The starting design was a nanobody (VHH) against a cytoplasmic protein from Tremellales. Structures and outcomes here are computed predictions, with no experiments behind them. Numbering is sequential along each chain, not an antibody scheme.

Target: MPPQSALIIGASRGLGLALVKHYASTIPPSNVYATVRGHVSSDTFPKGVNVIQDIDLSKEDCGKKIVNGLQGAAVQIVVYVAGVLKPESLEKLDWEGQVLMYKVCSIAPVFVIKELLFASSLSPDAKIALLTSEGGSIALRTEAEGGGMFGHHGSKAAGNMVGHLLSYDLKQRGIPIAMIHPGFLKTEMTKNAGFEPFYDQFGAITPDEAAKPFADFVNQLEPSQSGKHWAPLGGKGIGNAEEVLGKEAANKSGPLEIPW

Starting binder: QVQLVESGGGLVQAGGSLRLSCAASGINFNHYIMGWYRQAPGKERELVAGIFTGGSKTYYADSVKGRFTISRDNAKNTVYLQMNSLKPEDTAVYYCAAFNRYIPDEPYWGQGTQVTVSS

Folding the sequences together gives this model.
């Protein structure tokens, strides 16, 4: 049975925007809600989508503002897709950048879910997805990769932990929550540089192409899958999956549970 | 400052071989997918070969498949292009490029090295 409503948190561009377009094509747009940090032009989203503006996920009150923007609606699908990405090395650290990454990727999700739950903004059959990253899996990090990426990988690992803990708090309410790596995504920069033949050979997909398998996984999320880290497209899009997990696990069809 | 410095170009007779190198500094090389491009006079720049961060996944353009081999040495922050059975149509300026695996930023480019294959 298809979902009847969806809330996409962090929807201005990329996968978040693609997910809004996908859900608006499968349910009435008036039942689709999208949050953005500032303002977007009126033609960014499909007509009829509810846009909740001025949602700064680095602020403690973000959850209350999202609930206010829902105007009493309850939603079935919740996808938290916001994130911050910056390169780092031991030689070039960014204190404020790291703080921001932790706020957006691991702190805010807990506060947002708390407000949605206690304001009765989740329907009885709700399902929750947190976008994290295979970068947040400690088991998948190797010496060959070297260090760096402290804020990104660290905040995504923290997101995995808080999502795991939230699964326990949500269990008695029958609400599953999954942490999701969306796959190997192409960008306009790889297209503009003429690098897409490389990416295509290794199964890269656009955000628009990733939206359907991501949404299908979330829409069908079962209690047994709650509290775990998932790659809906399997080992494709995880560059070192064969090296760490072995060829059989890395090439198995269907969703892959990513180790911690 | 990020720098990609190509070397190993030169003049060679058809059927000969050259090995290009690209030394990287100012990046965490292990996080970058590396590509070799070439640009012949009057033509657009084209991707010749690519290699993933761990080195096990490679790409080759049809025009060079079987003749060129890309490899990388992450300990030396260097990517290589072994070019065998060279043809006059391989004459071009060869560039390396670096693409961050995790972050969709603009790629870094080298300044290029000239390869000339005489008939």
């Amino acid at each position: 049975m298809p979902p009847q409503s969806a809330l996409i948190i962090g929807a201005s561009r990329g996968l978040g925007l693609a997910l809004v377009k996908h859900y608006a094509s499968t349910i009435p747009p008036s039942n689709v809600y999208a949050t953005v940090r500032g303002h977007v032009s009126s033609d960014t989203f499909p007509k009829g989508v509810n846009v909740i503006q001025d949602i700064d996920l680095s602020k403690e009150d973000c959850g209350k503002k999202i609930v206010n923007g829902l105007q009493g609606a309850a939603v079935q699908i919740v996808v938290y897709v916001a994130g911050v990405l910056k390169p780092e090395s031991l030689e070039k650290l960014d204190w404020e950048g790291q703080v921001l990454m932790y706020k957006v990727c691991s702190i805010a999700p807990v506060f947002v879910i708390k407000e949605l739950l206690f304001a009765s903004s989740l329907s009885p059959d709700a399902k929750i997805a947190l976008l994290t990253s295979e970068g947040g899996s400690i088991a998948l990090r190797t010496e060959a990769e070297g260090g760096g990426m402290f804020g990104h990988h660290g905040s995504k690992a923290a997101g995995n932990m808080v999502g795991h803990l939230l699964s326990y708090d949500l269990k008695q309410r029958g609400i599953p929550i999954a942490m999701i790596h969306p796959g190997f995504l192409k960008t306009e920069m790889t297209k503009n540089a003429g690098f897409e033949p490389f990416y295509d050979q290794f199964g890269a997909i656009t955000p628009d192409e990733a939206a359907k398998p991501f949404a299908d996984f979330v829409n069908q999320l079962e209690p047994s899958q709650s509290g775990k880290h998932w790659a809906p497209l399997g080992g494709k899009g995880i560059g070192n999956a064969e090296e760490v997990l072995g060829k059989e696990a890395a090439n198995k069809s269907g969703p892959l549970e990513i180790p911690w | 400052q990020v720098q990609l410095v190509e070397s190993g170009g030169g003049l060679v007779q058809a059927g000969g071989s050259l090995r290009l190198s690209c030394a990287a500094s100012g990046i965490n090389f292990n996080h970058y997918i590396m590509g070799w491009y070439r640009q012949a006079p009057g033509k657009e720049r084209e991707l010749v070969a690519g290699i993933f961060t761990g080195g096990s996944k490679t790409y080759y353009a049809d025009s060079v498949k079987g003749r060129f081999t890309i490899s990388r040495d992450n300990a030396k922050n260097t990517v290589y292009l072994q070019m065998n059975s060279l043809k006059p149509e391989d004459t071009a300026v060869y560039y390396c490029a670096a693409f961050n695996r995790y972050i969709p930023d603009e790629p870094y480019w080298g300044q290029g090295t000239q390869v000339t294959v005489s008939s």

The binder's CDR1 hydrogen-bonded to the target backbone at Glu145 and Gly147, while CDR3 reached Glu134, Met149 and the Leu85 loop. Binder residues Ile33, Tyr37, Leu47, Phe52 and Phe99 covered an aromatic patch around target Phe195 and Phe198. Each candidate was made from the best design so far, called the template.

## Candidate 1: position 102

The Tyr102 to Trp variant looked like a better predicted binder than the start. This CDR3 tyrosine had hydrogen-bonded to target Glu145 and rested against Met149 and His153. Tryptophan gave up the bond, kept those neighbours and added Glu134, Gly135 and Arg141, so the broader ring probably filled the site better. This became the template.

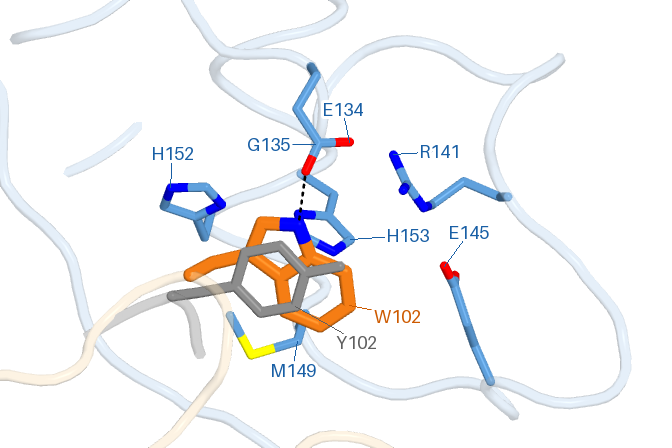
Tyr102 (gray) to Trp (orange), with target residues including Glu134, Arg141, Met149 and His153 in blue. Here and below, any dashes link polar atoms that lie close in one sampled model; a bond that most other predictions lack is treated as absent in the text.

## Candidate 2: positions 33 and 103

Ile33 to Phe with Ile103 to Phe probably left binding about as tight. In CDR1, Phe33 added target Phe184 and Tyr199 to its aromatic neighbours. In CDR3, Phe103 kept target Leu85 and Pro87 but lost Lys86, Met149 and His152. Gain and loss may have cancelled, and the template stayed.

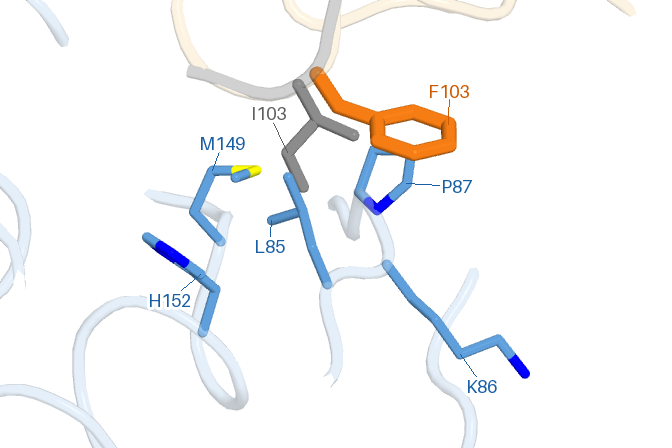
Ile103 to Phe beside target Leu85, Lys86, Pro87 and Met149.

## Candidate 3: positions 99 and 104

Carrying Phe99 to Trp and Pro104 to Ser in CDR3, the binder was impaired in predicted binding. Trp99 stayed against target Phe195 and traded Ala193 for Tyr199, while Ser104 added a hydrogen bond to the Leu185 backbone. Losing proline's rigidity may have cost more than that bond returned, though neither mutation was tested alone.

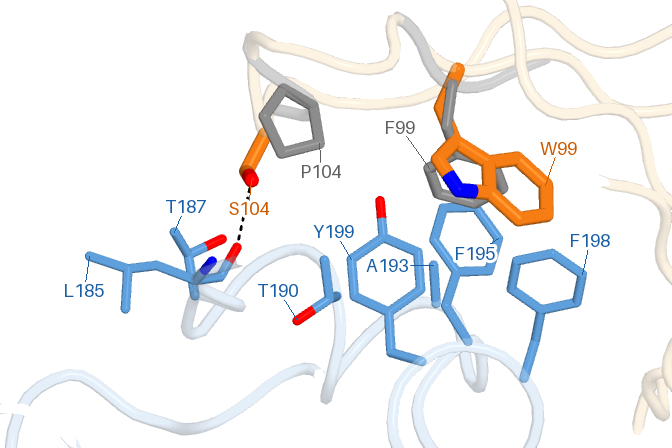
Phe99 to Trp and Pro104 to Ser near target Leu185, Thr187, Phe195 and Tyr199.

## Candidate 4: position 31

Bearing His31 to Tyr, the binder was predicted to bind about as strongly as the template, which was retained. Both CDR1 side chains lay against target Gly148 and Met149 and bonded to the Gly147 backbone. Tyrosine swapped a bond to Glu145 for one to Gly148, apparently an even exchange.

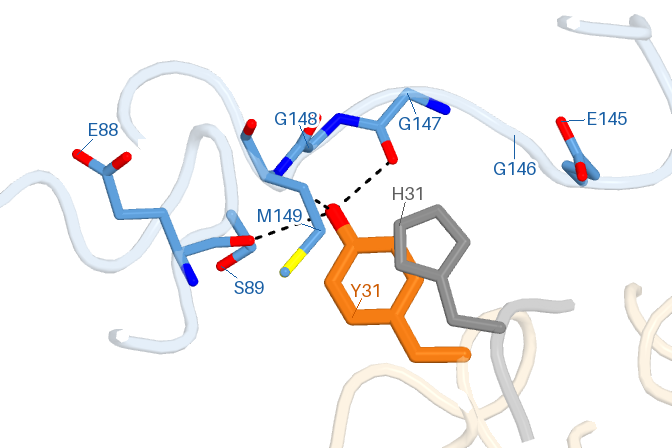
His31 to Tyr along the target stretch from Glu145 to Met149.

## Candidate 5: position 51

The Ile51 to Tyr variant looked like a worse binder in the model. Either residue only grazed target Phe198, so direct contacts explained little. This position usually faces the nanobody core, and extra bulk may have disturbed CDR2, where Lys57 lost its bond to the target's Gly239 backbone.

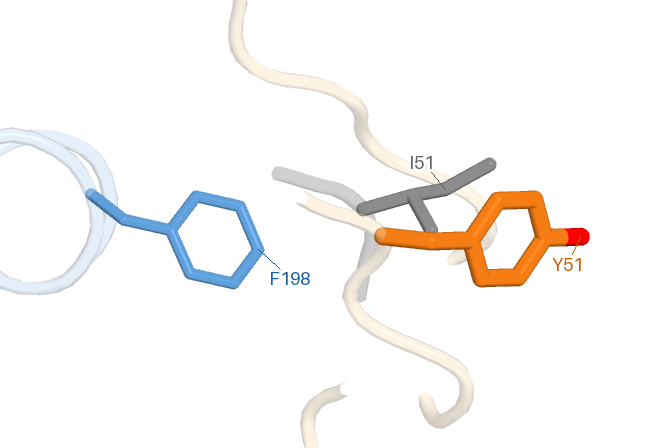
Ile51 to Tyr with target Phe198.

## Candidate 6: positions 50 and 52

Gly50 to Phe with Phe52 to Trp probably left the binder holding less tightly. Phe50 reached target Phe198 and Phe202, and Trp52 moved from Phe198 to Phe202. Meanwhile, binder Ile33, Tyr37 and Leu47 all lost target Phe195, suggesting that the enlarged CDR2 displaced its neighbours.

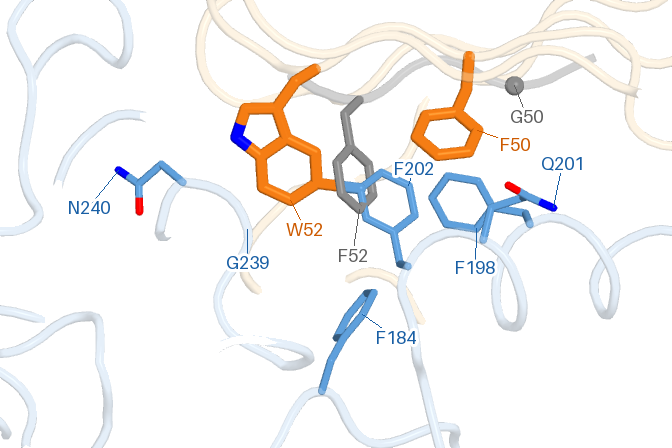
Gly50 to Phe and Phe52 to Trp near target Phe198, Phe202 and Gly239.

## Candidate 7: positions 32, 52, 58 and 102

Carrying Tyr32 to Val, Phe52 to Tyr, Thr58 to Asp and Trp102 to Glu, the binder had weaker predicted binding. The pose shifted, Tyr52 traded target Phe198 for Phe202, and Asp58 lost the backbone bond to Gln201. Position 32 made no lasting contact either way. Glu102 gave up most of tryptophan's packing and put a negative charge beside target Glu145, a plausible but unisolated cause.

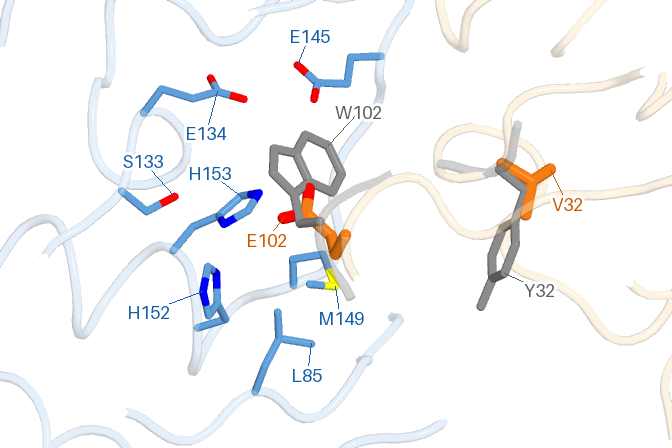
Trp102 to Glu and Tyr32 to Val, with target Leu85, Glu134, Glu145 and Met149.

## Candidate 8: positions 50 and 107

Bearing Gly50 to Ser and Pro107 to Tyr, the binder was predicted to bind more strongly. Ser50 settled against target Phe198 and Phe202 and hydrogen-bonded to Gln201. In CDR3, where proline had made no steady contact, Tyr107 covered target Thr190, Ala193 and Phe195 and bonded to the Met189 backbone. These gains apparently outweighed losses at binder Asn28, Ile33 and Tyr37, and both mutations joined the template.

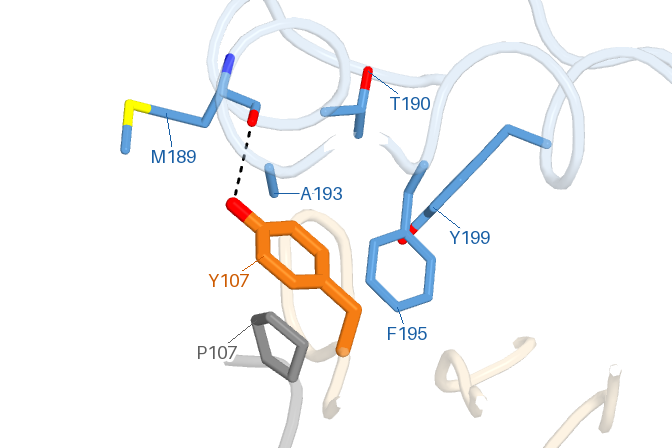
Pro107 to Tyr beside target Met189, Thr190, Ala193 and Phe195.

## Candidate 9: positions 53 and 98

The variant with Thr53 to Met and Ala98 to Phe looked like a worse predicted binder. Met53 in CDR2 only brushed target Ala144 and Glu145, and Phe98 in CDR3 hardly reached Phe195. The added bulk bought no real interface, and binder Ala97 lost target Phe198.

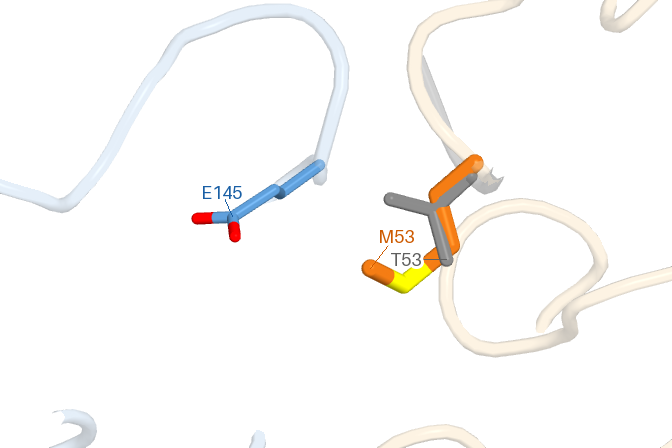
Thr53 to Met with target Glu145.

## Candidate 10: positions 33 and 102

Ile33 to Trp with Trp102 to Thr probably left binding far weaker. The complex could not be placed reliably, so the new contacts were unknown. Threonine may have left the site around target Met149 underfilled, or Trp33 may have crowded Phe198 and Phe202.

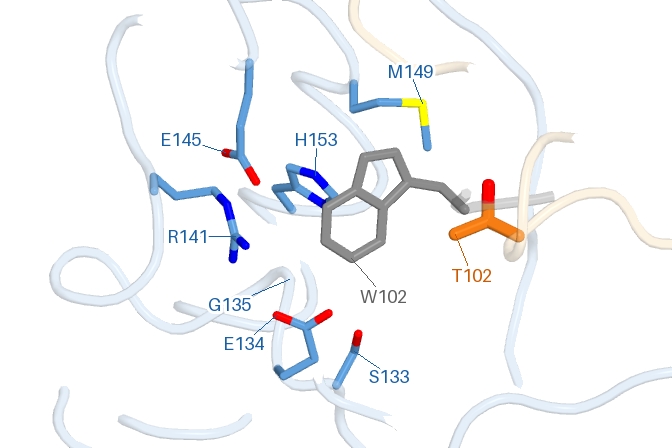
Trp102 to Thr, overlaid on the template's pose, with target Glu134, Arg141, Met149 and His153.

## Candidate 11: positions 28, 33, 52 and 99

Carrying Asn28 to Phe, Ile33 to Leu, Phe52 to Ser and Phe99 to Leu, the binder was improved in predicted binding. Phe28 turned a glancing CDR1 contact into packing against target Ser89 and Gly147. Leu33 added Phe184, Leu99 kept Phe198 and Tyr199 while releasing Phe184 and Phe195, and Ser52 largely withdrew from the target.

Elsewhere, binder Lys57 formed a salt bridge with target Glu242. Binder Arg101 bonded to the Gly237 backbone, leaving both its Glu145 partner and the like-charged Arg141. Smaller central side chains may have allowed better seating, but no single mutation could be credited. All four entered the template.

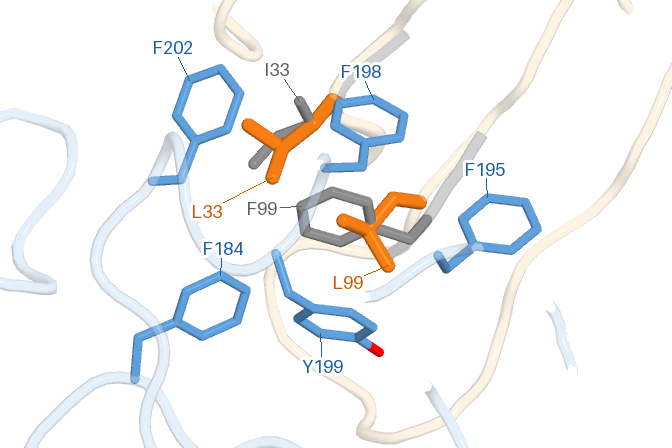
Ile33 to Leu and Phe99 to Leu among target Phe184, Phe198, Tyr199 and Phe202.

## Candidate 12: positions 30, 31, 33 and 59

Bearing Asn30 to Lys, His31 to Gln, Leu33 to Met and Tyr59 to Ser, the binder was predicted to bind less strongly. Lys30 lost the bond to the target's Ala144 backbone, Gln31 bonded to Glu88 instead of Gly147, and Ser59 in CDR2 lost Phe202. Met33 kept leucine's neighbours, so the cost may have lain in the other changes.

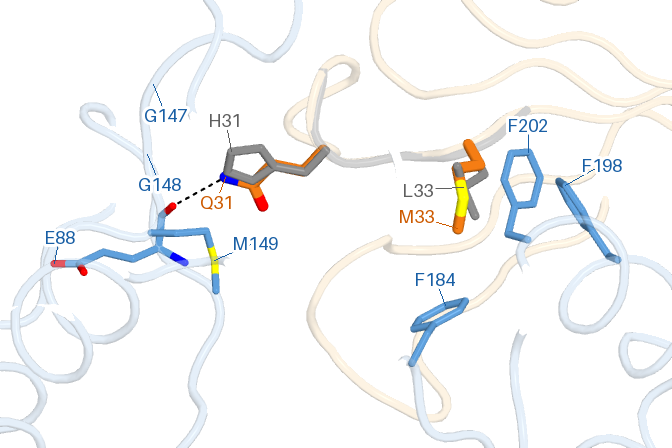
His31 to Gln and Leu33 to Met near target Glu88, Gly147, Phe184 and Phe198.

## Candidate 13: positions 33 and 52

The variant with Leu33 to Val and Ser52 to Trp looked like a weaker binder in the model. The shorter Val33 no longer reached target Phe184. Trp52 met Phe202 and Gly239, but the Lys57 salt bridge disappeared and binder Arg101 returned toward target Arg141, suggesting that the previous seating had been undone.

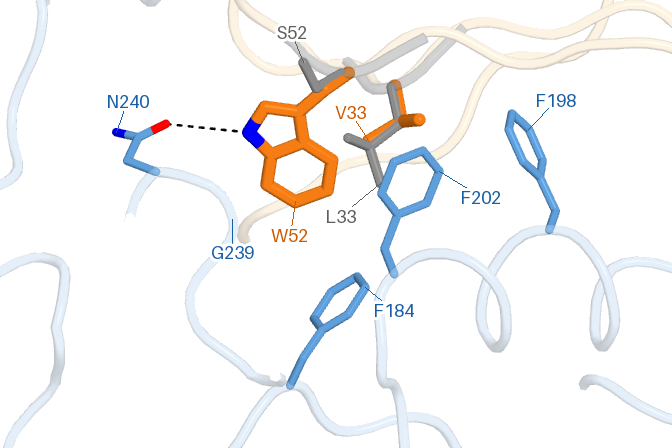
Leu33 to Val and Ser52 to Trp near target Phe184, Phe202 and Gly239.

## Candidate 14: position 54

Gly54 to His probably loosened binding. This CDR2 histidine gained packing against target Ala144 and a hydrogen bond to Glu243. However, binder Lys57 lost Glu242 and framework Asn74 lost its bond to the Ala144 backbone. Glycine may have let the loop sit closer.

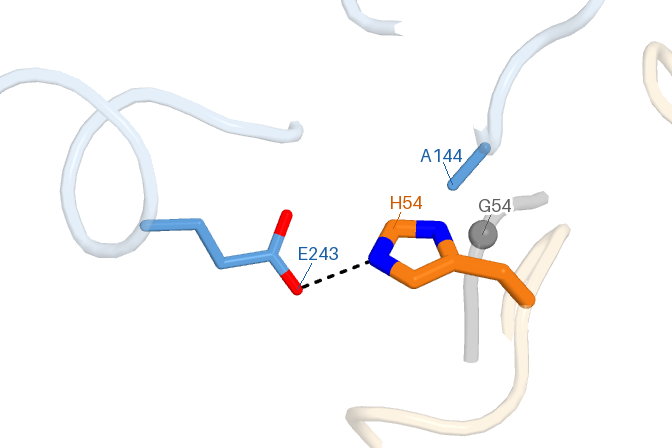
Gly54 to His beside target Ala144 and Glu243.

## Candidate 15: positions 33 and 103

Carrying Leu33 to Arg and Ile103 to Leu, the binder was severely impaired in predicted binding. Arg33 still touched target Phe184, Phe198 and Phe202, but burying a charge there without an acidic partner was likely costly. Leu103 also lost target Lys86, and the Lys57 salt bridge broke, so arginine could not be blamed alone.

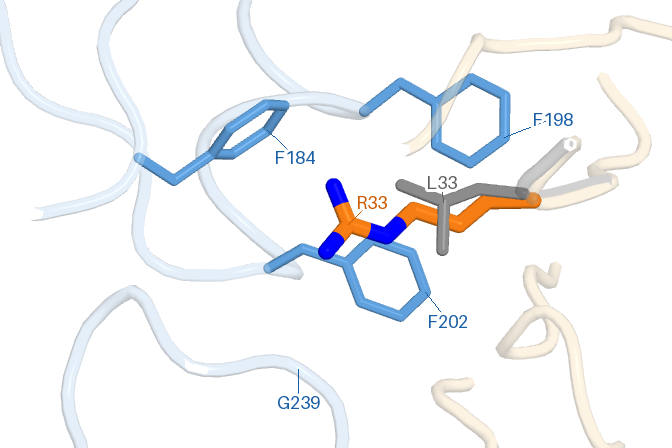
Leu33 to Arg among target Phe184, Phe198 and Phe202.

## Candidate 16: positions 101 and 105

Bearing Arg101 to Ser and Asp105 to Thr in CDR3, the binder was predicted to bind less strongly. Ser101 lost the salt bridge to target Glu134 and the bond to Gly237. Thr105 only skimmed Thr187 and Tyr199, both hydrogen-bond partners of the aspartate. New contacts from binder Leu99 and Pro104 apparently did not compensate.

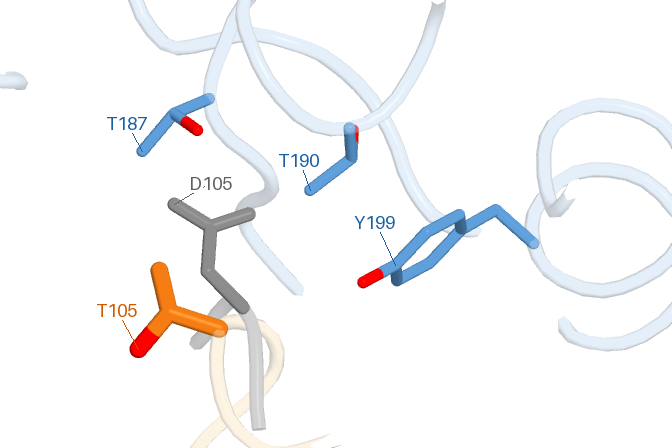
Asp105 to Thr near target Thr187, Thr190 and Tyr199.

## Final design and target preferences

Candidate 11 was the best overall, with a confidently modelled interface and far better predicted binding than the start. It carried Phe28, Leu33, Ser50, Ser52, Leu99, Trp102 and Tyr107.

Final binder: QVQLVESGGGLVQAGGSLRLSCAASGIFFNHYLMGWYRQAPGKERELVASISTGGSKTYYADSVKGRFTISRDNAKNTVYLQMNSLKPEDTAVYYCAALNRWIPDEYYWGQGTQVTVSS

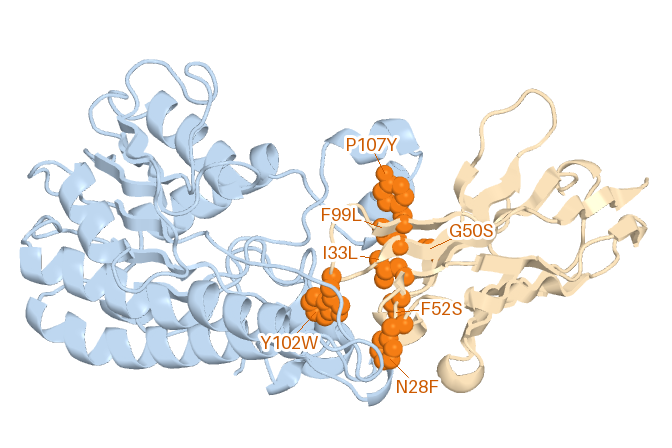
The final complex, with the target pale blue, the binder pale orange and the changed side chains as orange spheres.

The clearest predicted preference was for tryptophan at binder position 102, against target Glu134, Met149 and His153, the only gain from a lone mutation. In combination, the predictions favored leucines at 33 and 99 and serines at 50 and 52 facing the aromatic patch around target Phe198, with Phe28 and Tyr107 covering the edges of the site. They also favored keeping the binder's polar anchors: Asn30 and His31 (or Tyr31) on the target backbone, Lys57 at Glu242, Arg101 at Glu134 and Asp105 at Thr187.

The predictions disfavored bulky additions at binder positions 51 and 54. With less certainty, since the mutations came in groups, they also argued against large rings at 50 and 52, a charge at 33, and a small or acidic residue at 102.